A phenylalanine on a surface loop is the most distinctive residue of this site on a CUB domain of rat cubilin: it offers a hydrophobic ring amid largely polar and charged surroundings. The binder is an antibody Fv, with VH and VL each numbered sequentially. All structures here are computed, so every effect on binding is a prediction rather than a measurement.

Target sequence: CGGILSGTQGTFAYHSPNDTYIHNVNCFWIVRTDEEKVLHVTFTFFDLESASNCPREYLQIHDGDSSADFPLGRYCGSRPPQGIHSSANALYFHLYSEYIRSGRGFTARWEAK

Starting Fv: VH: EVTLKESGPALVKPTQTLTLTCTFSGFSLSTSGRGAGWIRQPPGKALEWLANIFWRDRKKYNPSLKNRLTISKDTSKNQVVLTMTNMDPVDTATYYCARAYQFLFDVWGQGTMVTVSS VL: DIQMTQSPSSLSASVGDRVTITCLASEDIYDQLAWYQQKPGKAPKLLIYATWMLDSGVPSRFSGSGSGTDYTLTISSLQPEDFATYYCQQYYPRTATFGGGTKVEIK

In silico complex, binder last:
């Protein structure tokens, strides 16, 4: 899971396998485009465990290409993250779960602007 | 340690143009993905966002004030400059610069008080 | 053009009290809500971003919650250094708008 994505547009996703329960998920995506452009991201599917402060399962998004860059937010539950824009040419995504239930995950579309 | 310091006139007459400079220390404005903004606060009143400048000089202005504001940066001097035209006594405020991650302001300068009166 | 309505405008409280401040956005801001603390004569200081994420060094007695248009800052046990004015701010991607502020005073 995870990877480095580049270009002008694309998609990436994580979907837990049917009828399985997966422990200790740590997936990382870096989306990078041309230096003069910024990224816009839209989620077409998003369903993670709903809990205050997302302690056990979340997607965390950083405004840059590493976990050291400013965190835009940490997201869980079933409402897709909205308004995800980069300040420069990269975004970093971290999917964490202590264990992820069947049918959970997300699908993201991104576009360079 | 990142610090920001505003500089400019303490007193401006009505109709004049205000120019404020923000100087960054401990942080380079050439750093990719980093921005700066200006926020003002009239005495005893709420904060009001004025403008942001982003890493590649993309600029955003408060729509109610955009025809009076210009923001720029000089990365060789590590400075951000705000110009506000046609000053009026209602513009009397403390003016803050801040480091921005998009429209979130994580480090603020101490502010500079600007009084507009004849 | 997103408006932020903050309440109450002021409150009086004692050390040890639980304090709750609310912020209402005129439209959904998708959890892109920050809280700032400002002491007299000082610049604002970021406390919370993304509704509930504490900035570095912020004490755990501060917490944020909410979604959609309704957001809350809570101080679980007020300390002497917490008497200040608090501002909410939306940063949903195109602008920045602050609430009117809540002054927390000693009772």
């Amino acid at each position: 899971c995870g990877g480095i994505l580049s270009g002008t547009q694309g998609t990436f996703a994580y979907h837990s396998p049917n009828d399985t329960y997966i422990h200790n998920v740590n997936c990382f995506w870096i989306v990078r485009t041309d230096e003069e452009k910024v990224l816009h991201v839209t989620f077409t599917f998003f369903d993670l465990e709903s809990a205050s402060n997302c302690p056990r399962e979340y997607l965390q998004i950083h405004d840059g290409d590493s976990s050291a860059d400013f965190p835009l937010g940490r997201y869980c539950g079933s409402r897709p993250p909205q308004g995800i824009h980069s300040s420069a040419n990269a975004l970093y995504f971290h999917l964490y779960s202590e264990y992820i239930r069947s049918g959970r995950g997300f699908t993201a579309r991104w576009e360079a602007k | 340690e990142v610090t920001l310091k505003e500089s400019g006139p303490a007193l401006v007459k009505p109709t004049q143009t205000l120019t404020l400079t923000c100087t960054f220390s401990g942080f380079s404005l050439s750093t990719s993905g980093r921005g700066a903004g200006w926020i003002r606060q009239p005495p005893g009143k709420a904060l009001e966002w004025l403008a942001n400048i982003f890493w590649r000089d993309r600029k955003k202005y408060n729509p109610s004030l955009k025809n009076r504001l210009t923001i720029s940066k000089d990365t060789s001097k590590n400075q951000v400059v705000l110009t506000m035209t046609n000053m009026d006594p209602v513009d009397t405020a403390t003016y803050y610069c801040a480091r921005a991650y998009q429209f979130l302001f994580d480090v603020w300068g101490q502010g500079t008080m600007v009084t507009v009166s004849s | 053009d997103i408006q932020m309505t903050q309440s109450p405008s002021s409150l009086s409280a004692s050390v040890g009290d639980r304090v709750t401040i609310t912020c209402l956005a005129s439209e959904d801001i998708y959890d892109q809500l920050a809280w700032y603390q400002q002491k007299p004569g000082k610049a604002p200081k970021l406390l919370i971003y993304a509704t509930w994420m504490l900035d570095s060094g912020v004490p755990s007695r501060f917490s944020g919650s909410g979604s959609g248009t309704d957001y809350t800052l809570t101080i679980s046990s007020l300390q002497p250094e917490d008497f200040a004015t608090y501002y909410c701010q939306q940063y949903y991607p195109r602008t920045a708008t602050f609430g009117g502020g809540t002054k927390v005073e000693i009772k």

Each round makes one mutation in the baseline, the best design so far, and compares the two.

## Round 1: VL W52L

With W52L in CDR-L2, predicted affinity is lower, and tryptophan stays. VL Trp52 rests against the target's Asn53 and Arg74, where a broad ring plausibly suits the flat amide and guanidinium groups. The leucine variant cannot be placed reliably, so its contacts are unknown.

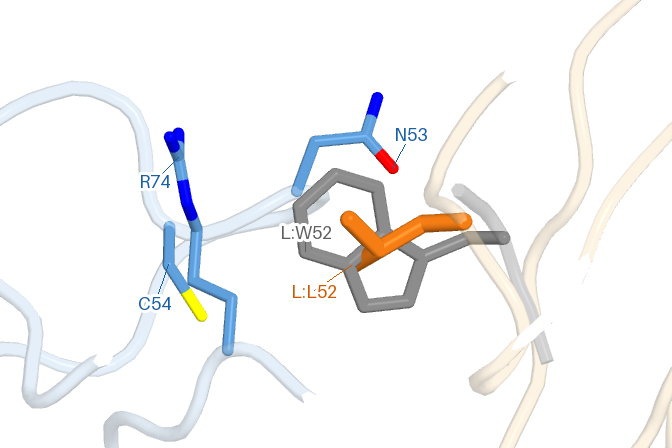
VL W52L near Asn53, Cys54 and Arg74, with the old side chain gray, the new one orange and target residues blue. Dashes in these pictures mark polar contacts in a single prediction; the text follows the consensus of the predictions, so the two can differ.

## Round 2: VH S32N

S32N in CDR-H1 ranks about level with the baseline and is not kept. VH Ser32 only grazes the target's Ala88, and asparagine finds no lasting partner, which suggests a peripheral position.

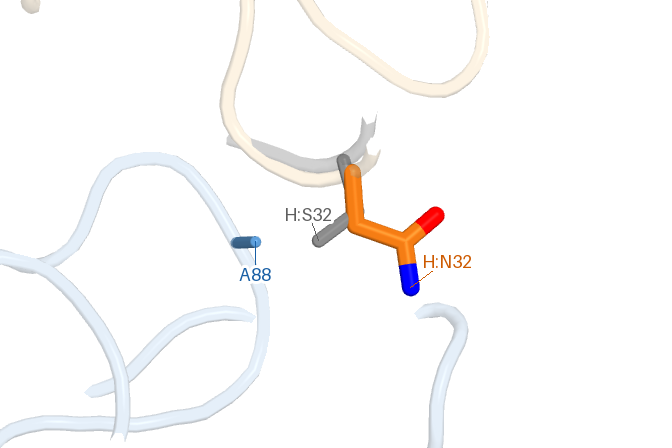
VH S32N beside the target's Ala88.

## Round 3: VH Q102T

Q102T in CDR-H3 gives a poorer predicted binder, so glutamine remains. VH Gln102 hydrogen-bonds to the backbone of the target's His85. Threonine may be too short to do the same, though the variant's model is too uncertain to show this.

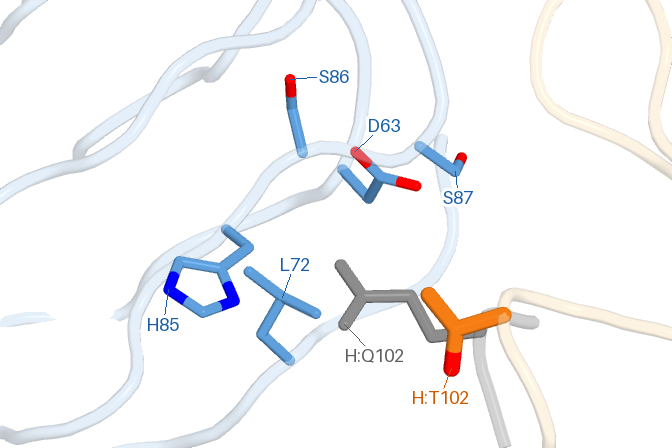
VH Q102T with the target's Asp63, Leu72 and His85 to Ser87.

## Round 4: VL W52D

W52D comes out behind in the prediction and is set aside. No dependable model shows what replaces the tryptophan's packing on the target's Asn53 and Arg74. Aspartate could in principle pair with arginine, but both it and leucine fall short, suggesting that the large aromatic surface matters.

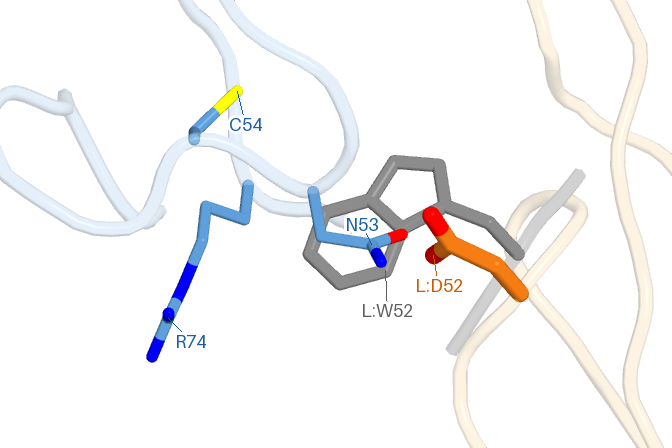
VL W52D with the target's Asn53, Cys54 and Arg74.

## Round 5: VH R56E

R56E in CDR-H2 ranks far lower, and arginine is retained. VH Arg56 hydrogen-bonds to the backbone of the target's Glu35 and lies against Glu36. Repulsion from these acidic residues is a likely cause of the drop, although the glutamate variant has no trustworthy structure to inspect.

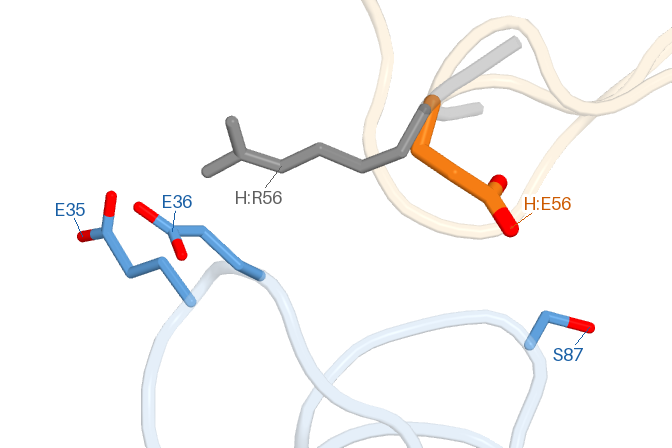
VH R56E near the target's Glu35, Glu36 and Ser87.

## Round 6: VL R94Y

R94Y in CDR-L3 raises predicted affinity and enters the baseline. VL Arg94 has no stable contact, whereas tyrosine packs against the target's His85. VH Gln102 also gains packing and a hydrogen bond with that histidine's side chain, while VL Pro93 loses touch with it. The benefit could come from this rearrangement or from removing an unpartnered positive charge.

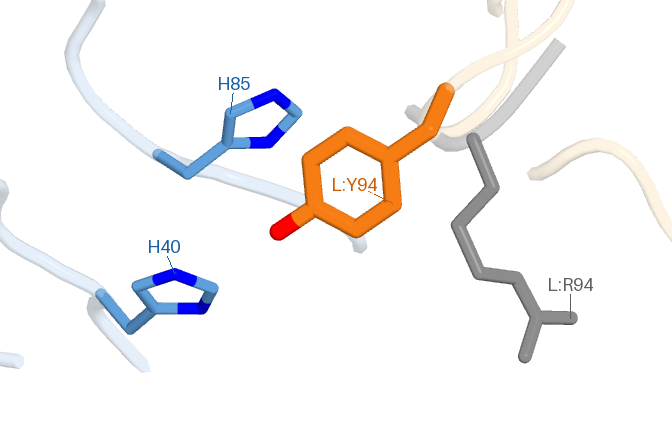
VL R94Y beside the target's His40 and His85.

## Round 7: VH Y101V

Y101V in CDR-H3 comes out ahead in the prediction and is carried forward. In the baseline, VH Tyr101 packs against the target's Asp63 and Phe70 and hydrogen-bonds to the side chain and backbone of Asp63. Valine keeps only the Phe70 contact, so the contacts alone do not explain the gain. Perhaps a compact hydrophobic group fits more easily, and hydrogen bonds that replace bonds to water often yield little.

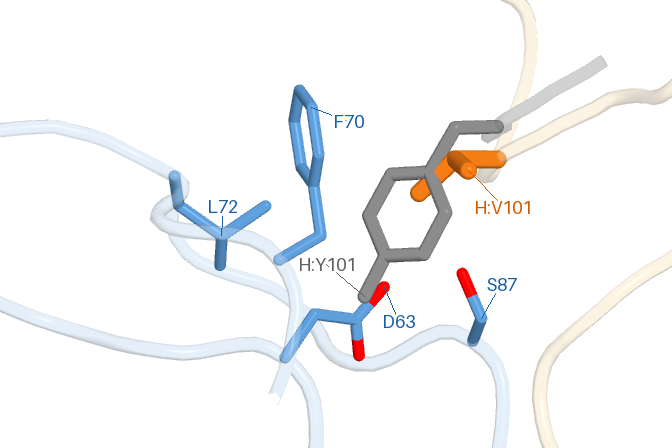
VH Y101V with the target's Asp63, Phe70, Leu72 and Ser87.

## Round 8: VL Q32N

Q32N in CDR-L1 leaves predicted affinity essentially unchanged, and the baseline stands. VL Gln32 here hydrogen-bonds to the backbone of the target's Gly83. Asparagine, one methylene shorter, makes no persistent contact, so that bond appears dispensable.

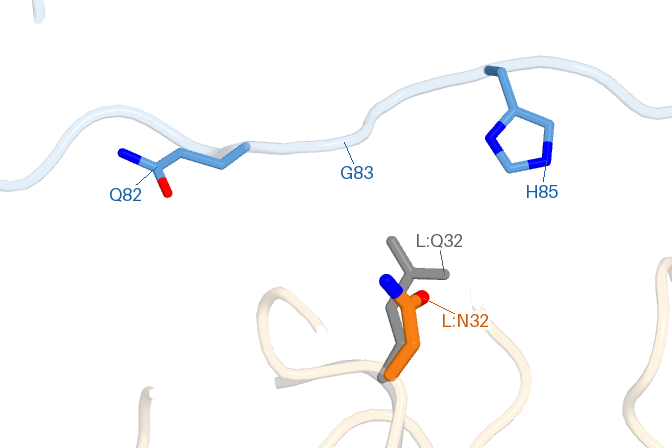
VL Q32N near the target's Gln82, Gly83 and His85.

## Round 9: VL Y94T

Y94T ranks about the same, so tyrosine stays. In this baseline VL Tyr94 hydrogen-bonds to the target's His40, while threonine has no settled contact. Elsewhere, VH Trp55 gains a bond to the target's Ser87 backbone, and VL Gln32 loses its bond to Gly83. Since threonine does about as well, the gain in round 6 may owe more to removing arginine than to adding a ring.

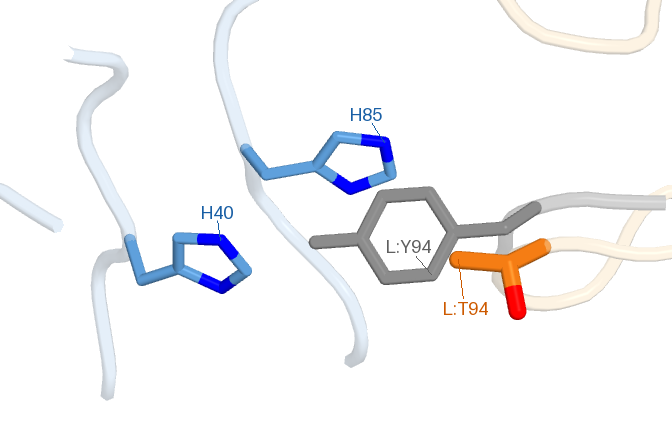
VL Y94T beside the target's His40 and His85.

## Round 10: VH R56N

R56N is a comparable predicted binder and is not adopted. VH Arg56 here packs against the target's Glu35 and Glu36 and forms a salt bridge with Glu35. Asparagine gives up these contacts, while the backbone of VH Gly33 gains a hydrogen bond to the target's Ser87. Read alongside R56E, this suggests that avoiding a negative charge matters more than supplying a positive one.

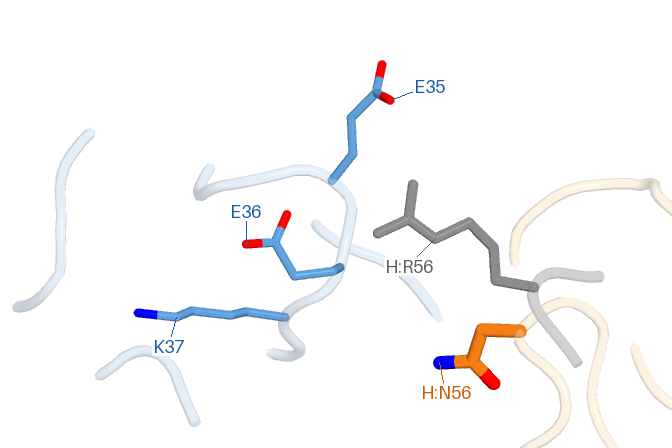
VH R56N with the target's Glu35, Glu36 and Lys37.

## Round 11: VH Q102R

Q102R lowers predicted affinity and is dropped. In this baseline VH Gln102 hydrogen-bonds to the target's Asp63 and to both the side chain and backbone of His85. Arginine keeps the backbone bond and the packing on His85 and reaches Leu72, but loses the bonds to the side chains. The bond from VL Gln32 to the target's Gly83 also goes. Extra reach apparently cannot replace a well-placed amide.

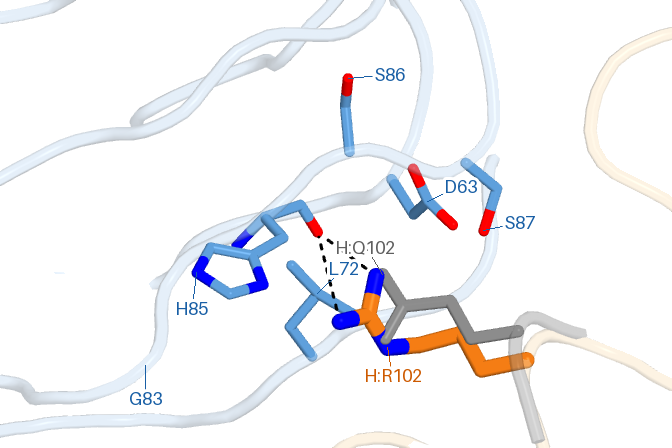
VH Q102R among the target's Asp63, Leu72, Gly83 and His85 to Ser87.

## Round 12: VH G33P

G33P in CDR-H1 yields a better predicted binder, which becomes the baseline. VH Gly33 merely brushes the target's Ser87 and Ala88, whereas proline sits against Ala88, though VL Gln32 loses its bond to the target's Gly83. Proline adds nonpolar surface and restricts the backbone, and either effect could help.

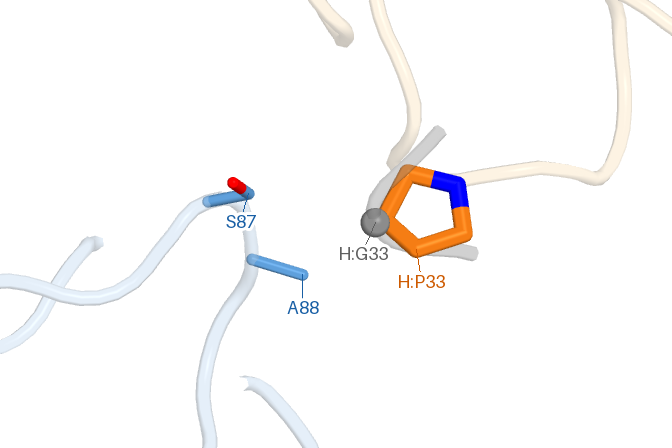
VH G33P beside the target's Ser87 and Ala88.

## Round 13: VL D55F

D55F in CDR-L2 ranks higher and is kept. VL Asp55 has no regular partner on the target, and phenylalanine makes only glancing contact with Phe70. Meanwhile VL Tyr49 gains a hydrogen bond to the backbone of the target's Pro71. The benefit may be indirect, or may reflect replacing a charge near the hydrophobic ring.

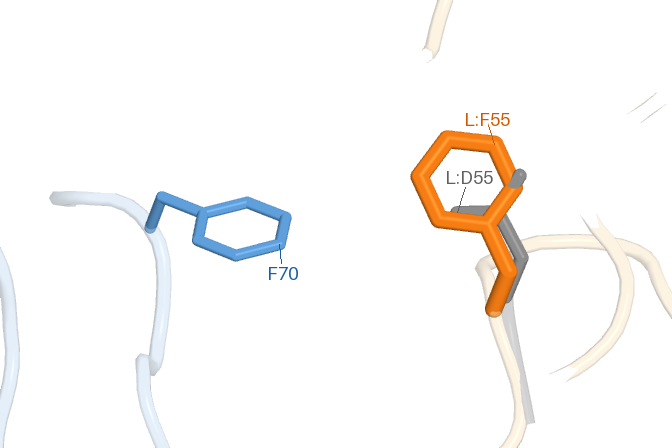
VL D55F near the target's Phe70.

## Round 14: VL Y49F

The framework mutation Y49F comes out about even in the prediction, leaving the baseline as it is. Phenylalanine preserves the packing on the target's Phe70 and Pro71 but lacks the hydroxyl that bonds to the Pro71 backbone, and VL Met53 gains contact with that proline. The ring seems sufficient, which makes this hydrogen bond a doubtful explanation for round 13.

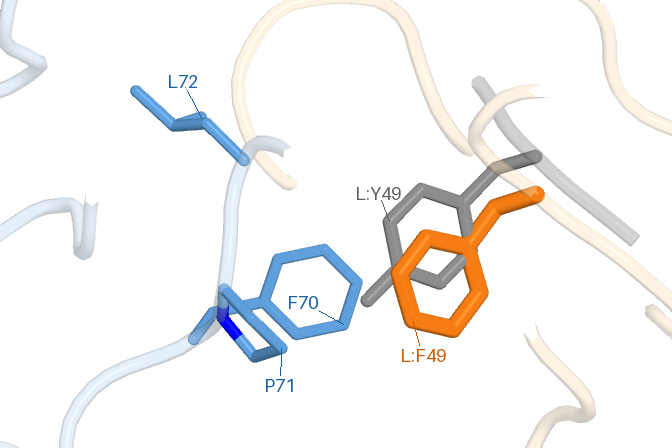
VL Y49F with the target's Phe70, Pro71 and Leu72.

## Round 15: VH Q102T

Q102T, now made in the current baseline, again ranks lower and is discarded. Threonine still touches the target's His85 but loses the glutamine's hydrogen bonds to it, bonding through its own backbone to Ser87 instead. VH Val101, VL Phe55 and VL Tyr92 gain packing on the target's Asp63, Phe70 and Gly83, respectively. These additions apparently do not make up for the lost bonds to His85.

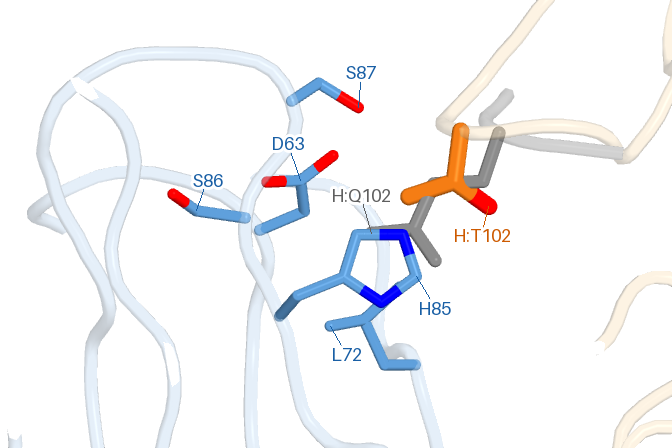
VH Q102T near the target's Asp63, Leu72 and His85 to Ser87.

## Round 16: VL Y94F

With Y94F, predicted affinity holds roughly steady, and tyrosine remains. Phenylalanine trades the hydrogen bond to the target's His40 for packing and still lies against His85. VH Arg58 gains a bond to the target's Glu36 backbone and VL Tyr92 meets Gly83, while VH Pro33 loses its packing on Ala88. The tyrosine hydroxyl appears optional.

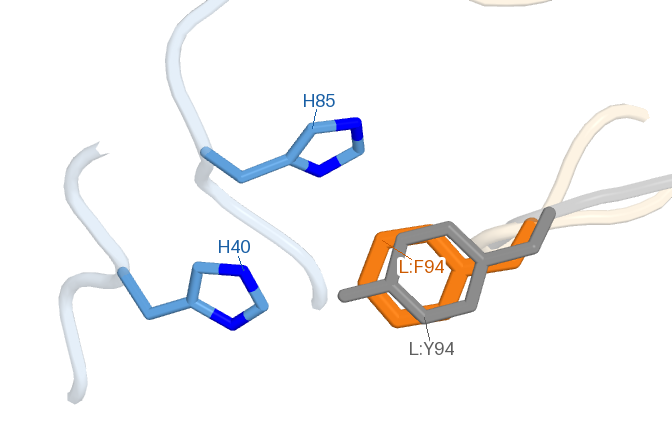
VL Y94F beside the target's His40 and His85.

## What the predictions favor

The best design overall is the baseline set in round 13. It carries VH G33P and Y101V with VL D55F and R94Y, ranks far higher than the start, and has a confidently modelled interface.

Final Fv: VH: EVTLKESGPALVKPTQTLTLTCTFSGFSLSTSPRGAGWIRQPPGKALEWLANIFWRDRKKYNPSLKNRLTISKDTSKNQVVLTMTNMDPVDTATYYCARAVQFLFDVWGQGTMVTVSS VL: DIQMTQSPSSLSASVGDRVTITCLASEDIYDQLAWYQQKPGKAPKLLIYATWMLFSGVPSRFSGSGSGTDYTLTISSLQPEDFATYYCQQYYPYTATFGGGTKVEIK

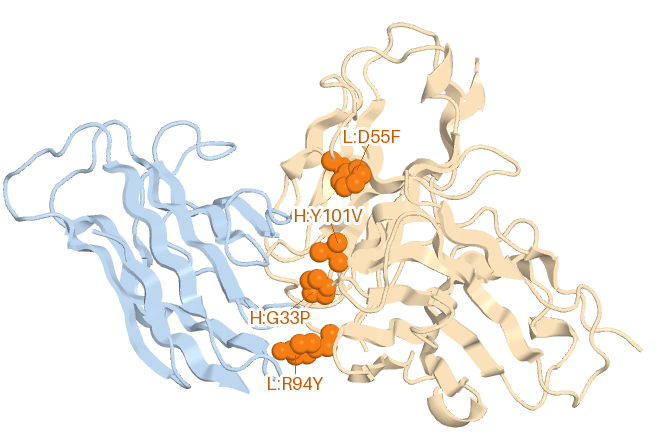
The whole final complex, with the target pale blue, the binder pale orange and side chains that differ from the start as orange spheres.

The predictions favor a hydrophobic surround for the target's Phe70, supplied by a compact valine at VH 101, VH Leu104 and an aromatic ring at VL 49, with phenylalanine preferred to aspartate at nearby VL 55. At the target's His85 they favor the hydrogen bonds of VH Gln102, which neither threonine nor arginine matches. They also favor tryptophan at VL 52 against the target's Asn53 and Arg74, and proline at VH 33 against Ser87 and Ala88.

Other positions allow more freedom: VL 94 accepts tyrosine, phenylalanine or threonine, VH 56 arginine or asparagine, and VL 32 either amide. The final model also pairs VL Asp28 with the target's Arg79 and sets VL Tyr30 and Tyr92 against Gln82, but no round tests those positions.

The predictions weigh most heavily against glutamate at VH 56, opposite the target's Glu35 and Glu36. They also disfavor arginine at VL 94, tyrosine at VH 101, and the smaller leucine or aspartate in place of VL Trp52.